The target is the chaperone NapD from Thalassotalea: MKATNSKQTNDGSTESTEYHVASFVAHITPQQTNAFSQEIEAQHGAQVHAVSNDGKVVFTIEAQHQKHIAFVVEQFRNFIGLYSLSPVYHQFLTEE

The starting binder is a nanobody: EVQLVESGGGLVQAGGSLRLSCVASGITISNSLLAWYRQPPGNERDWVATILDDFTEYADSVKGRFTVSRDNAKNTLYLQMNSLEPEDTATYYCWDFDNDIWGQGTLVTVSS

Predicted complex (target, then binder):
Amino acid sequence: MKATNSKQTNDGSTESTEYHVASFVAHITPQQTNAFSQEIEAQHGAQVHAVSNDGKVVFTIEAQHQKHIAFVVEQFRNFIGLYSLSPVYHQFLTEE
Amino acid sequence: EVQLVESGGGLVQAGGSLRLSCVASGITISNSLLAWYRQPPGNERDWVATILDDFTEYADSVKGRFTVSRDNAKNTLYLQMNSLEPEDTATYYCWDFDNDIWGQGTLVTVSS
Repeated sequence: MKATNSKQTNDGSTESTEYHVASFVAHITPQQTNAFSQEIEAQHGAQVHAVSNDGKVVFTIEAQHQKHIAFVVEQFRNFIGLYSLSPVYHQFLTEE
Repeated sequence: EVQLVESGGGLVQAGGSLRLSCVASGITISNSLLAWYRQPPGNERDWVATILDDFTEYADSVKGRFTVSRDNAKNTLYLQMNSLEPEDTATYYCWDFDNDIWGQGTLVTVSS
């Protein structure tokens, strides 16, 4: 479900901001889950929510722009031992 | 062959409850990341809930009304839906991330 809380903006307003929240699941070698989780937690706006014994890591990224989320995700695509990185959801929020 | 089959959909009055099932065959789902999605008529598929081990997460629109759970002995994922609203009308699909497969869907219609 895409969610939009409220909208106030037009080009004449500088106070309208958008927040994006996206959730991802990474599948990584079990030996690397702690290192991967630590690197995710070091990113501004990112948080790990679950880690499984077989190397699944569920995490979210919050940012004002979708482009920033994409930037963070691209930093991890080449992490050693990463098999896959898939989105689960993307929620769009407008702050006033 | 790996397969997910949803069941439990139907017509229900607003305020009512349904429990959906997603039975897996050809795989065990005990360690899989599993999710429920729904596709309202004429719209795109929207995320509803995720379960991995003891971790669960829900879309804001269903939080407090829906509960996802898993019965490993029956190799089955469940979605308990309470306090149903007409806006919950959709075809509900289960997804297994580990195997990247979807079920065929089960239709839920909530009448007012």

The site lies mostly on NapD's strands, where V25, V58, V88 and Y89 offer nonpolar surface among polar residues such as H27, S52, K56 and S86. The nanobody meets it with all three CDR loops and part of its framework. Every mutation below is in the binder, and numbering runs sequentially along each chain, with no antibody scheme. All structures and outcomes are computed, and none has been checked by experiment.

Problem: True or false: relative to the starting design, S to T at position 32 is predicted to favor binding.

Solution: False; it is predicted to disfavor binding. S32, in CDR1, only grazes the target's K56. Threonine adds just a methyl group, yet the variant cannot be placed reliably on NapD. So light a contact does not explain the loss.

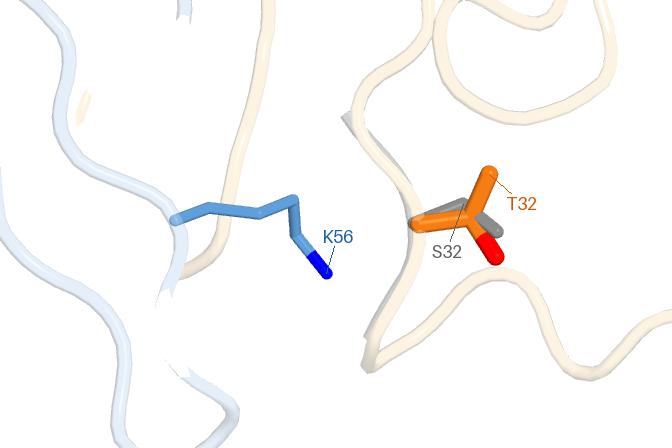
S to T at position 32 near target K56, overlaid on the earlier pose, with the old side chain gray, the new one orange and target residues blue. These views use one predicted model apiece and draw its polar contacts as dashes; a bond that most other predictions lack is treated as absent in the text.

Problem: Does D to Y at position 53 weaken the modelled interaction?

Solution: Yes, it does. D53, in CDR2, brushes the target's S52, and with tyrosine the binding geometry becomes uncertain. Trading a small acid for a large ring may disturb the loop, whose L52 and F55 both lie against NapD.

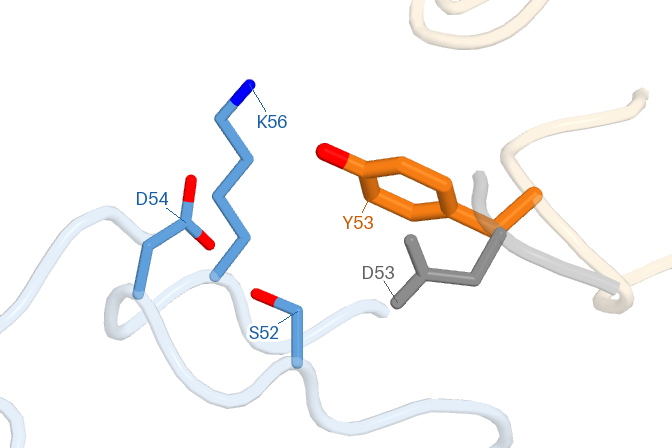
D to Y at position 53, with target S52, D54 and K56.

Problem: Going by the prediction, is S to R at position 32 something I'd regret ordering?

Solution: Probably; predicted binding gets worse, and no dependable arrangement emerges. Arginine would put a positive charge near the target's K56, but neutral threonine also loses, so size or loop shape may be the common cause.

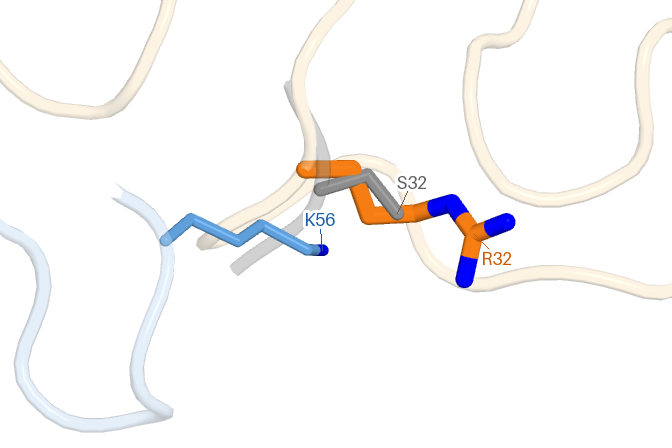
S to R at position 32, with target K56.

Problem: Tag the predicted binding of L to F at position 33: better, worse or tie.

Solution: Worse. L33, in CDR1, rests against the target's V25 and K56. Phenylalanine keeps the hydrophobic character but is flat and rigid, and the variant finds no convincing fit. Extra hydrophobic bulk alone seems insufficient here.

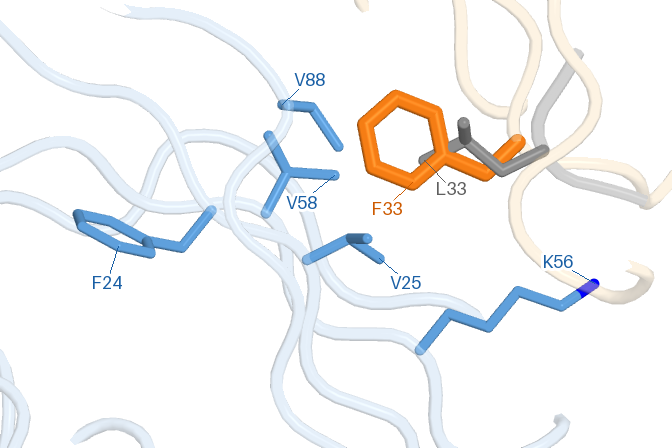
L to F at position 33, with target V25, K56, V58 and V88.

Problem: True or false: F to L at position 97 is expected to favor binding.

Solution: False; it is expected to disfavor binding. F97, in CDR3, spreads across the target's V25, H27, K56 and S86. With leucine, the placement is in doubt, plausibly because a smaller, branched side chain cannot cover this patch as a ring does.

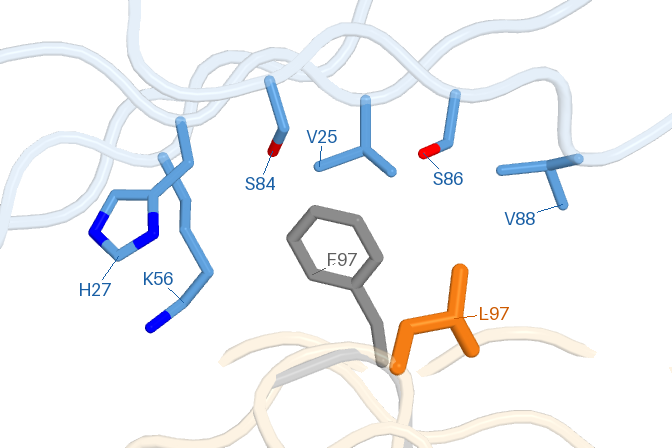
F to L at position 97, overlaid on the earlier pose, with target V25, H27, K56 and S86.

Problem: Does L to F at position 52 weaken the predicted interaction?

Solution: Yes, it weakens it. L52, in CDR2, nestles against the target's S52 and K56, whose long carbon stem suits a nonpolar neighbor. The phenylalanine variant has no clear docking position, suggesting that shape matters as well as hydrophobicity.

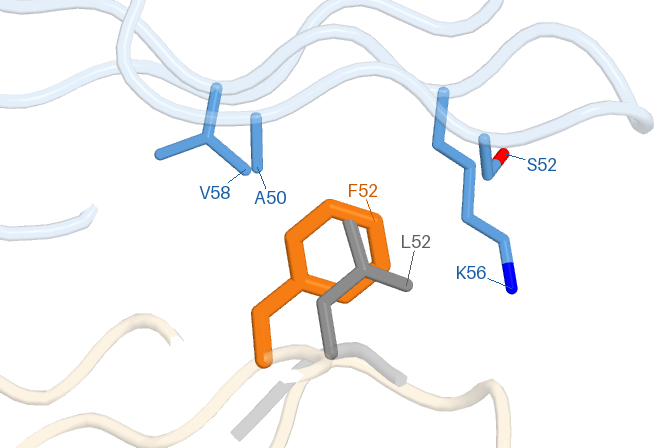
L to F at position 52, with target A50, S52, K56 and V58.

Problem: Would I regret ordering N to H at position 31 together with F to W at position 97?

Solution: No, predicted binding improves. In CDR1, H31 keeps the backbone hydrogen bond that N31 makes with the target's K56. W97 retains the contacts with target V25, H27, K56 and S86, and adds a hydrogen bond to S86. That bond is a tempting explanation, but this comparison cannot separate the mutations. The pair becomes the working design.

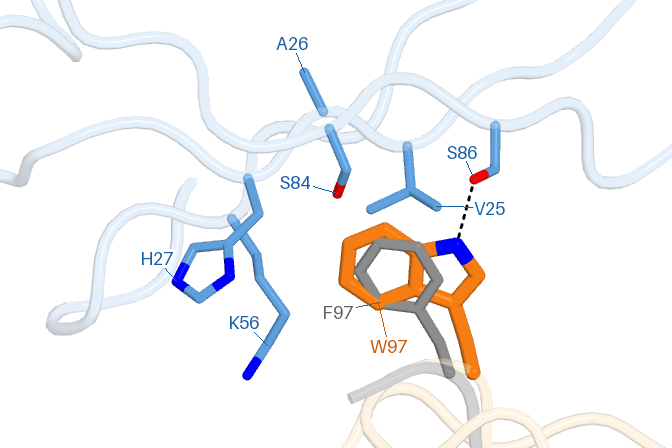
F to W at position 97, with target V25, H27, K56 and S86.

Problem: Tag the predicted binding of W to F at position 97, made on the new working design: better, worse or tie.

Solution: Worse, by a wide margin. Phenylalanine cannot make tryptophan's hydrogen bond to target S86, and the complex is no longer well defined. H31 is still present, so it does not deliver the previous gain alone. In this background, W97 matters.

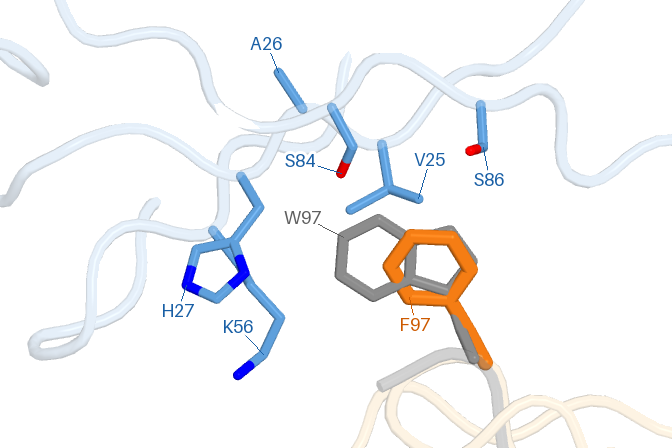
W to F at position 97, with target V25, H27, K56 and S86.

Problem: True or false: L to V at position 52 would favor binding in the model.

Solution: False; modelled binding is far worse, with no trustworthy orientation. Valine is shorter than leucine and may fall short of the target's S52 and K56. Both a larger and a smaller side chain have now lost here.

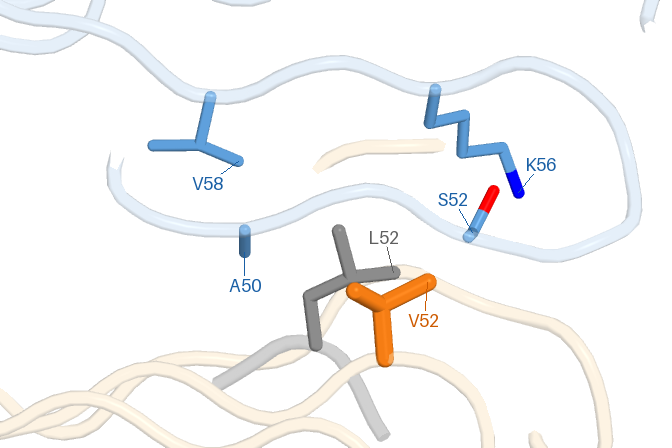
L to V at position 52, with target A50, S52, K56 and V58.

Problem: Does L to Y at position 33 weaken the computed interaction?

Solution: No, the computed interaction tightens greatly. In the working design, L33 reaches only the target's V25, while Y33 spans V25, V58 and V88. Covering three valines plausibly helps, but it cannot be the whole story, since phenylalanine loses in the starting background. The hydroxyl or the changes at 31 and 97 may make the difference; the contacts do not say. Y33 joins the working design.

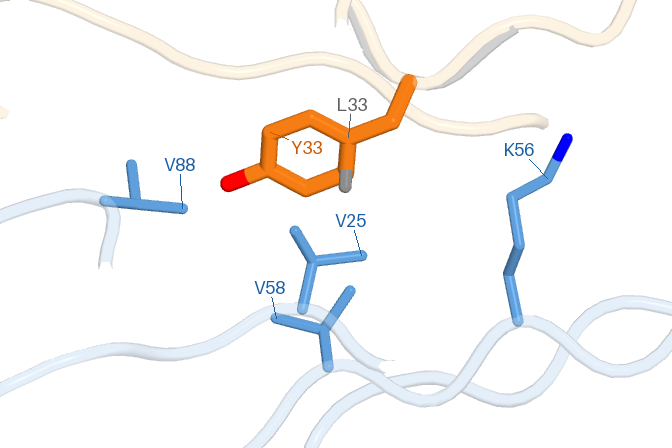
L to Y at position 33, with target V25, V58 and V88.

Problem: Would I regret ordering S to D at position 32 plus Y to W at position 33?

Solution: Probably; predicted binding gets much worse, and the binder's position is unresolved. Aspartate might seem a good partner for the target's K56, which S32 just skims, but every replacement tried at 32 has lost. Tryptophan may also be too bulky for the three target valines under Y33. Either mutation could be responsible.

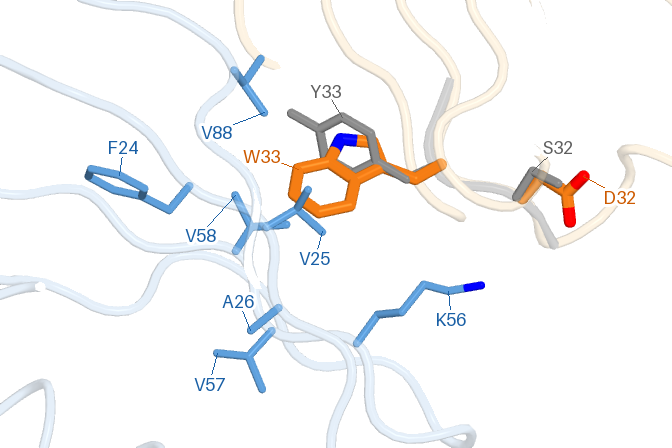
Y to W at position 33 and S to D at position 32, overlaid on the earlier pose, with target V25, K56, V58 and V88.

Problem: Tag the predicted binding of L to W at position 52: better, worse or tie.

Solution: Worse, and sharply so. Leucine's fit against target S52 and K56 gives way to an uncertain complex. Taken with phenylalanine and valine, this suggests a space matched to leucine's size and shape.

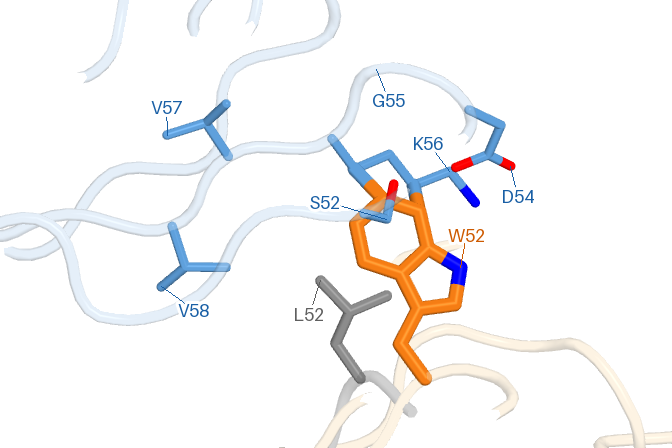
L to W at position 52, with target S52, D54, K56 and V58.

Problem: True or false: Y to M at position 33 is predicted to favor binding.

Solution: False; it is predicted to disfavor binding heavily, and no credible binding mode remains. Methionine is hydrophobic, but its slim, flexible chain lacks both the ring and the hydroxyl, and probably cannot reproduce tyrosine's fit across target V25, V58 and V88.

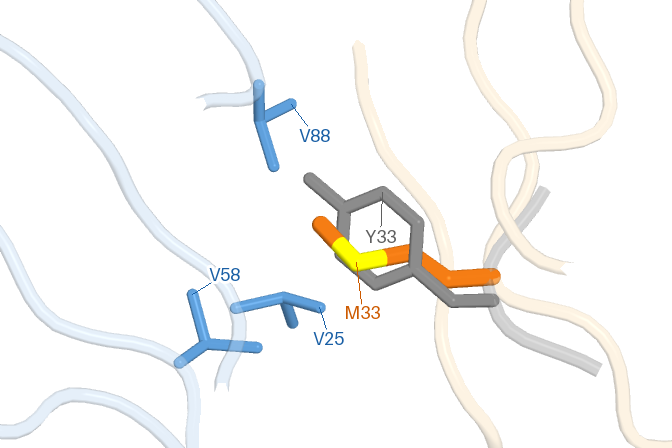
Y to M at position 33, with target V25, V58 and V88.

Problem: Does T to F at position 50, combined with D to N at position 53, weaken the modelled interaction?

Solution: Yes, severely. These CDR2 residues make only glancing contact, T50 with target V88 and D53 with target S52, yet the variant cannot be positioned with any certainty. Phenylalanine may crowd the interface, or losing the charge at 53 may matter. The two effects cannot be separated.

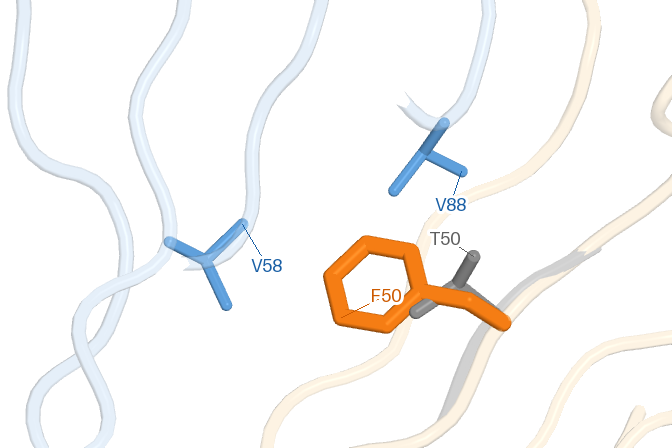
T to F at position 50, overlaid on the earlier pose, with target V58 and V88.

Problem: With Y33 in place, would I regret ordering W to F at position 97?

Solution: No, it improves predicted binding. F97 gives up the hydrogen bond to target S86 but covers the same residues as W97: V25, A26, H27, K56, S84 and S86. The binder's W95 also gains contact with S86. This same mutation loses badly alongside L33, so Y33 may anchor the binder well enough to make tryptophan dispensable. F97 enters the working design.

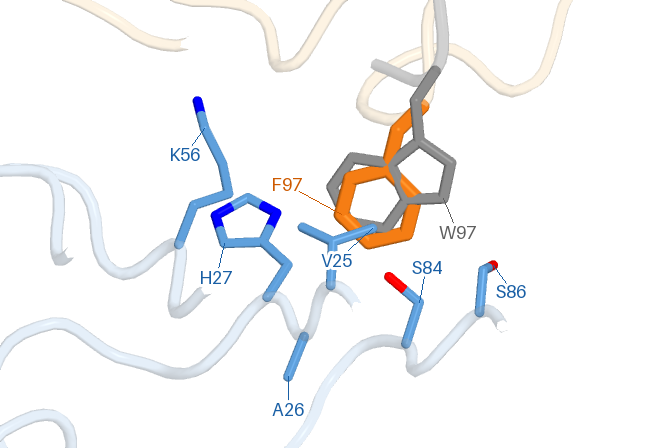
W to F at position 97, with target V25, A26, H27, K56, S84 and S86.

Problem: Tag the predicted binding of H to S at position 31 with F to Y at position 97: better, worse or tie.

Solution: Worse. S31 keeps the backbone hydrogen bond to target K56. Y97 keeps phenylalanine's contacts and adds hydrogen bonds to the target's S84 side chain and the backbone of H27 and S84. Burying a hydroxyl can cost more than its bonds repay, but the contacts do not explain the loss, and either mutation could cause it.

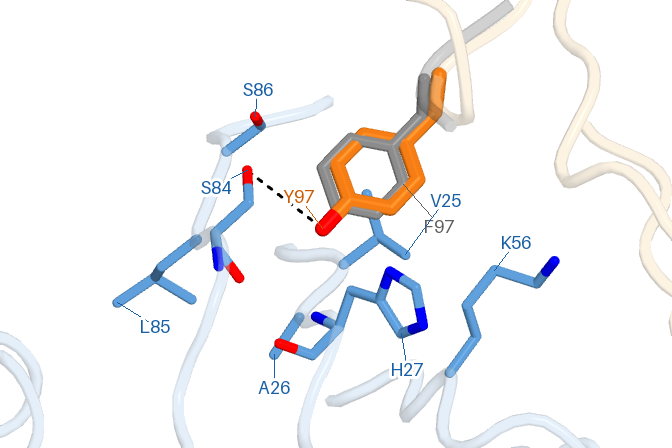
F to Y at position 97, with target H27, S84 and S86.

The best design overall carries N to H at position 31 and L to Y at position 33, with position 97 back at phenylalanine. Its modelled interface is well defined, and its predicted binding is far better than at the start.

Its sequence is: EVQLVESGGGLVQAGGSLRLSCVASGITISHSYLAWYRQPPGNERDWVATILDDFTEYADSVKGRFTVSRDNAKNTLYLQMNSLEPEDTATYYCWDFDNDIWGQGTLVTVSS

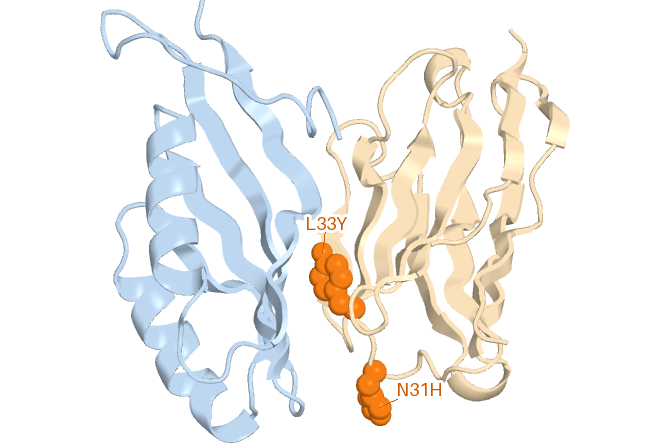
The whole final complex, with the target pale blue, the binder pale orange and side chains that differ from the start as orange spheres.

For NapD, the predictions favor tyrosine at binder position 33, across target V25, V58 and V88, and leucine at 52, against target S52 and K56. They favor an aromatic ring at 97, over the patch around target H27 and S86: tryptophan alongside L33, but phenylalanine once Y33 is present. H31 holds a backbone hydrogen bond to target K56, though its side chain's contribution remains unclear.

Other binder residues support the interface but were never varied. Y37 hydrogen bonds to the backbone of target V88, W47 lies against V88 and Y89, and E57 hydrogen bonds to Y89. F55 covers target H49, A50 and V58, while D98 forms a salt bridge with K56 despite the nearby negative charge of target D54.

The predictions discourage resizing L52, putting leucine at 97, or replacing Y33 with methionine. They also favor leaving the lightly contacting S32, T50 and D53 alone, although T50 was only changed in a pair. Extra hydrogen bonds do not guarantee a predicted gain, and the preferred side chain at one position can depend on its neighbors.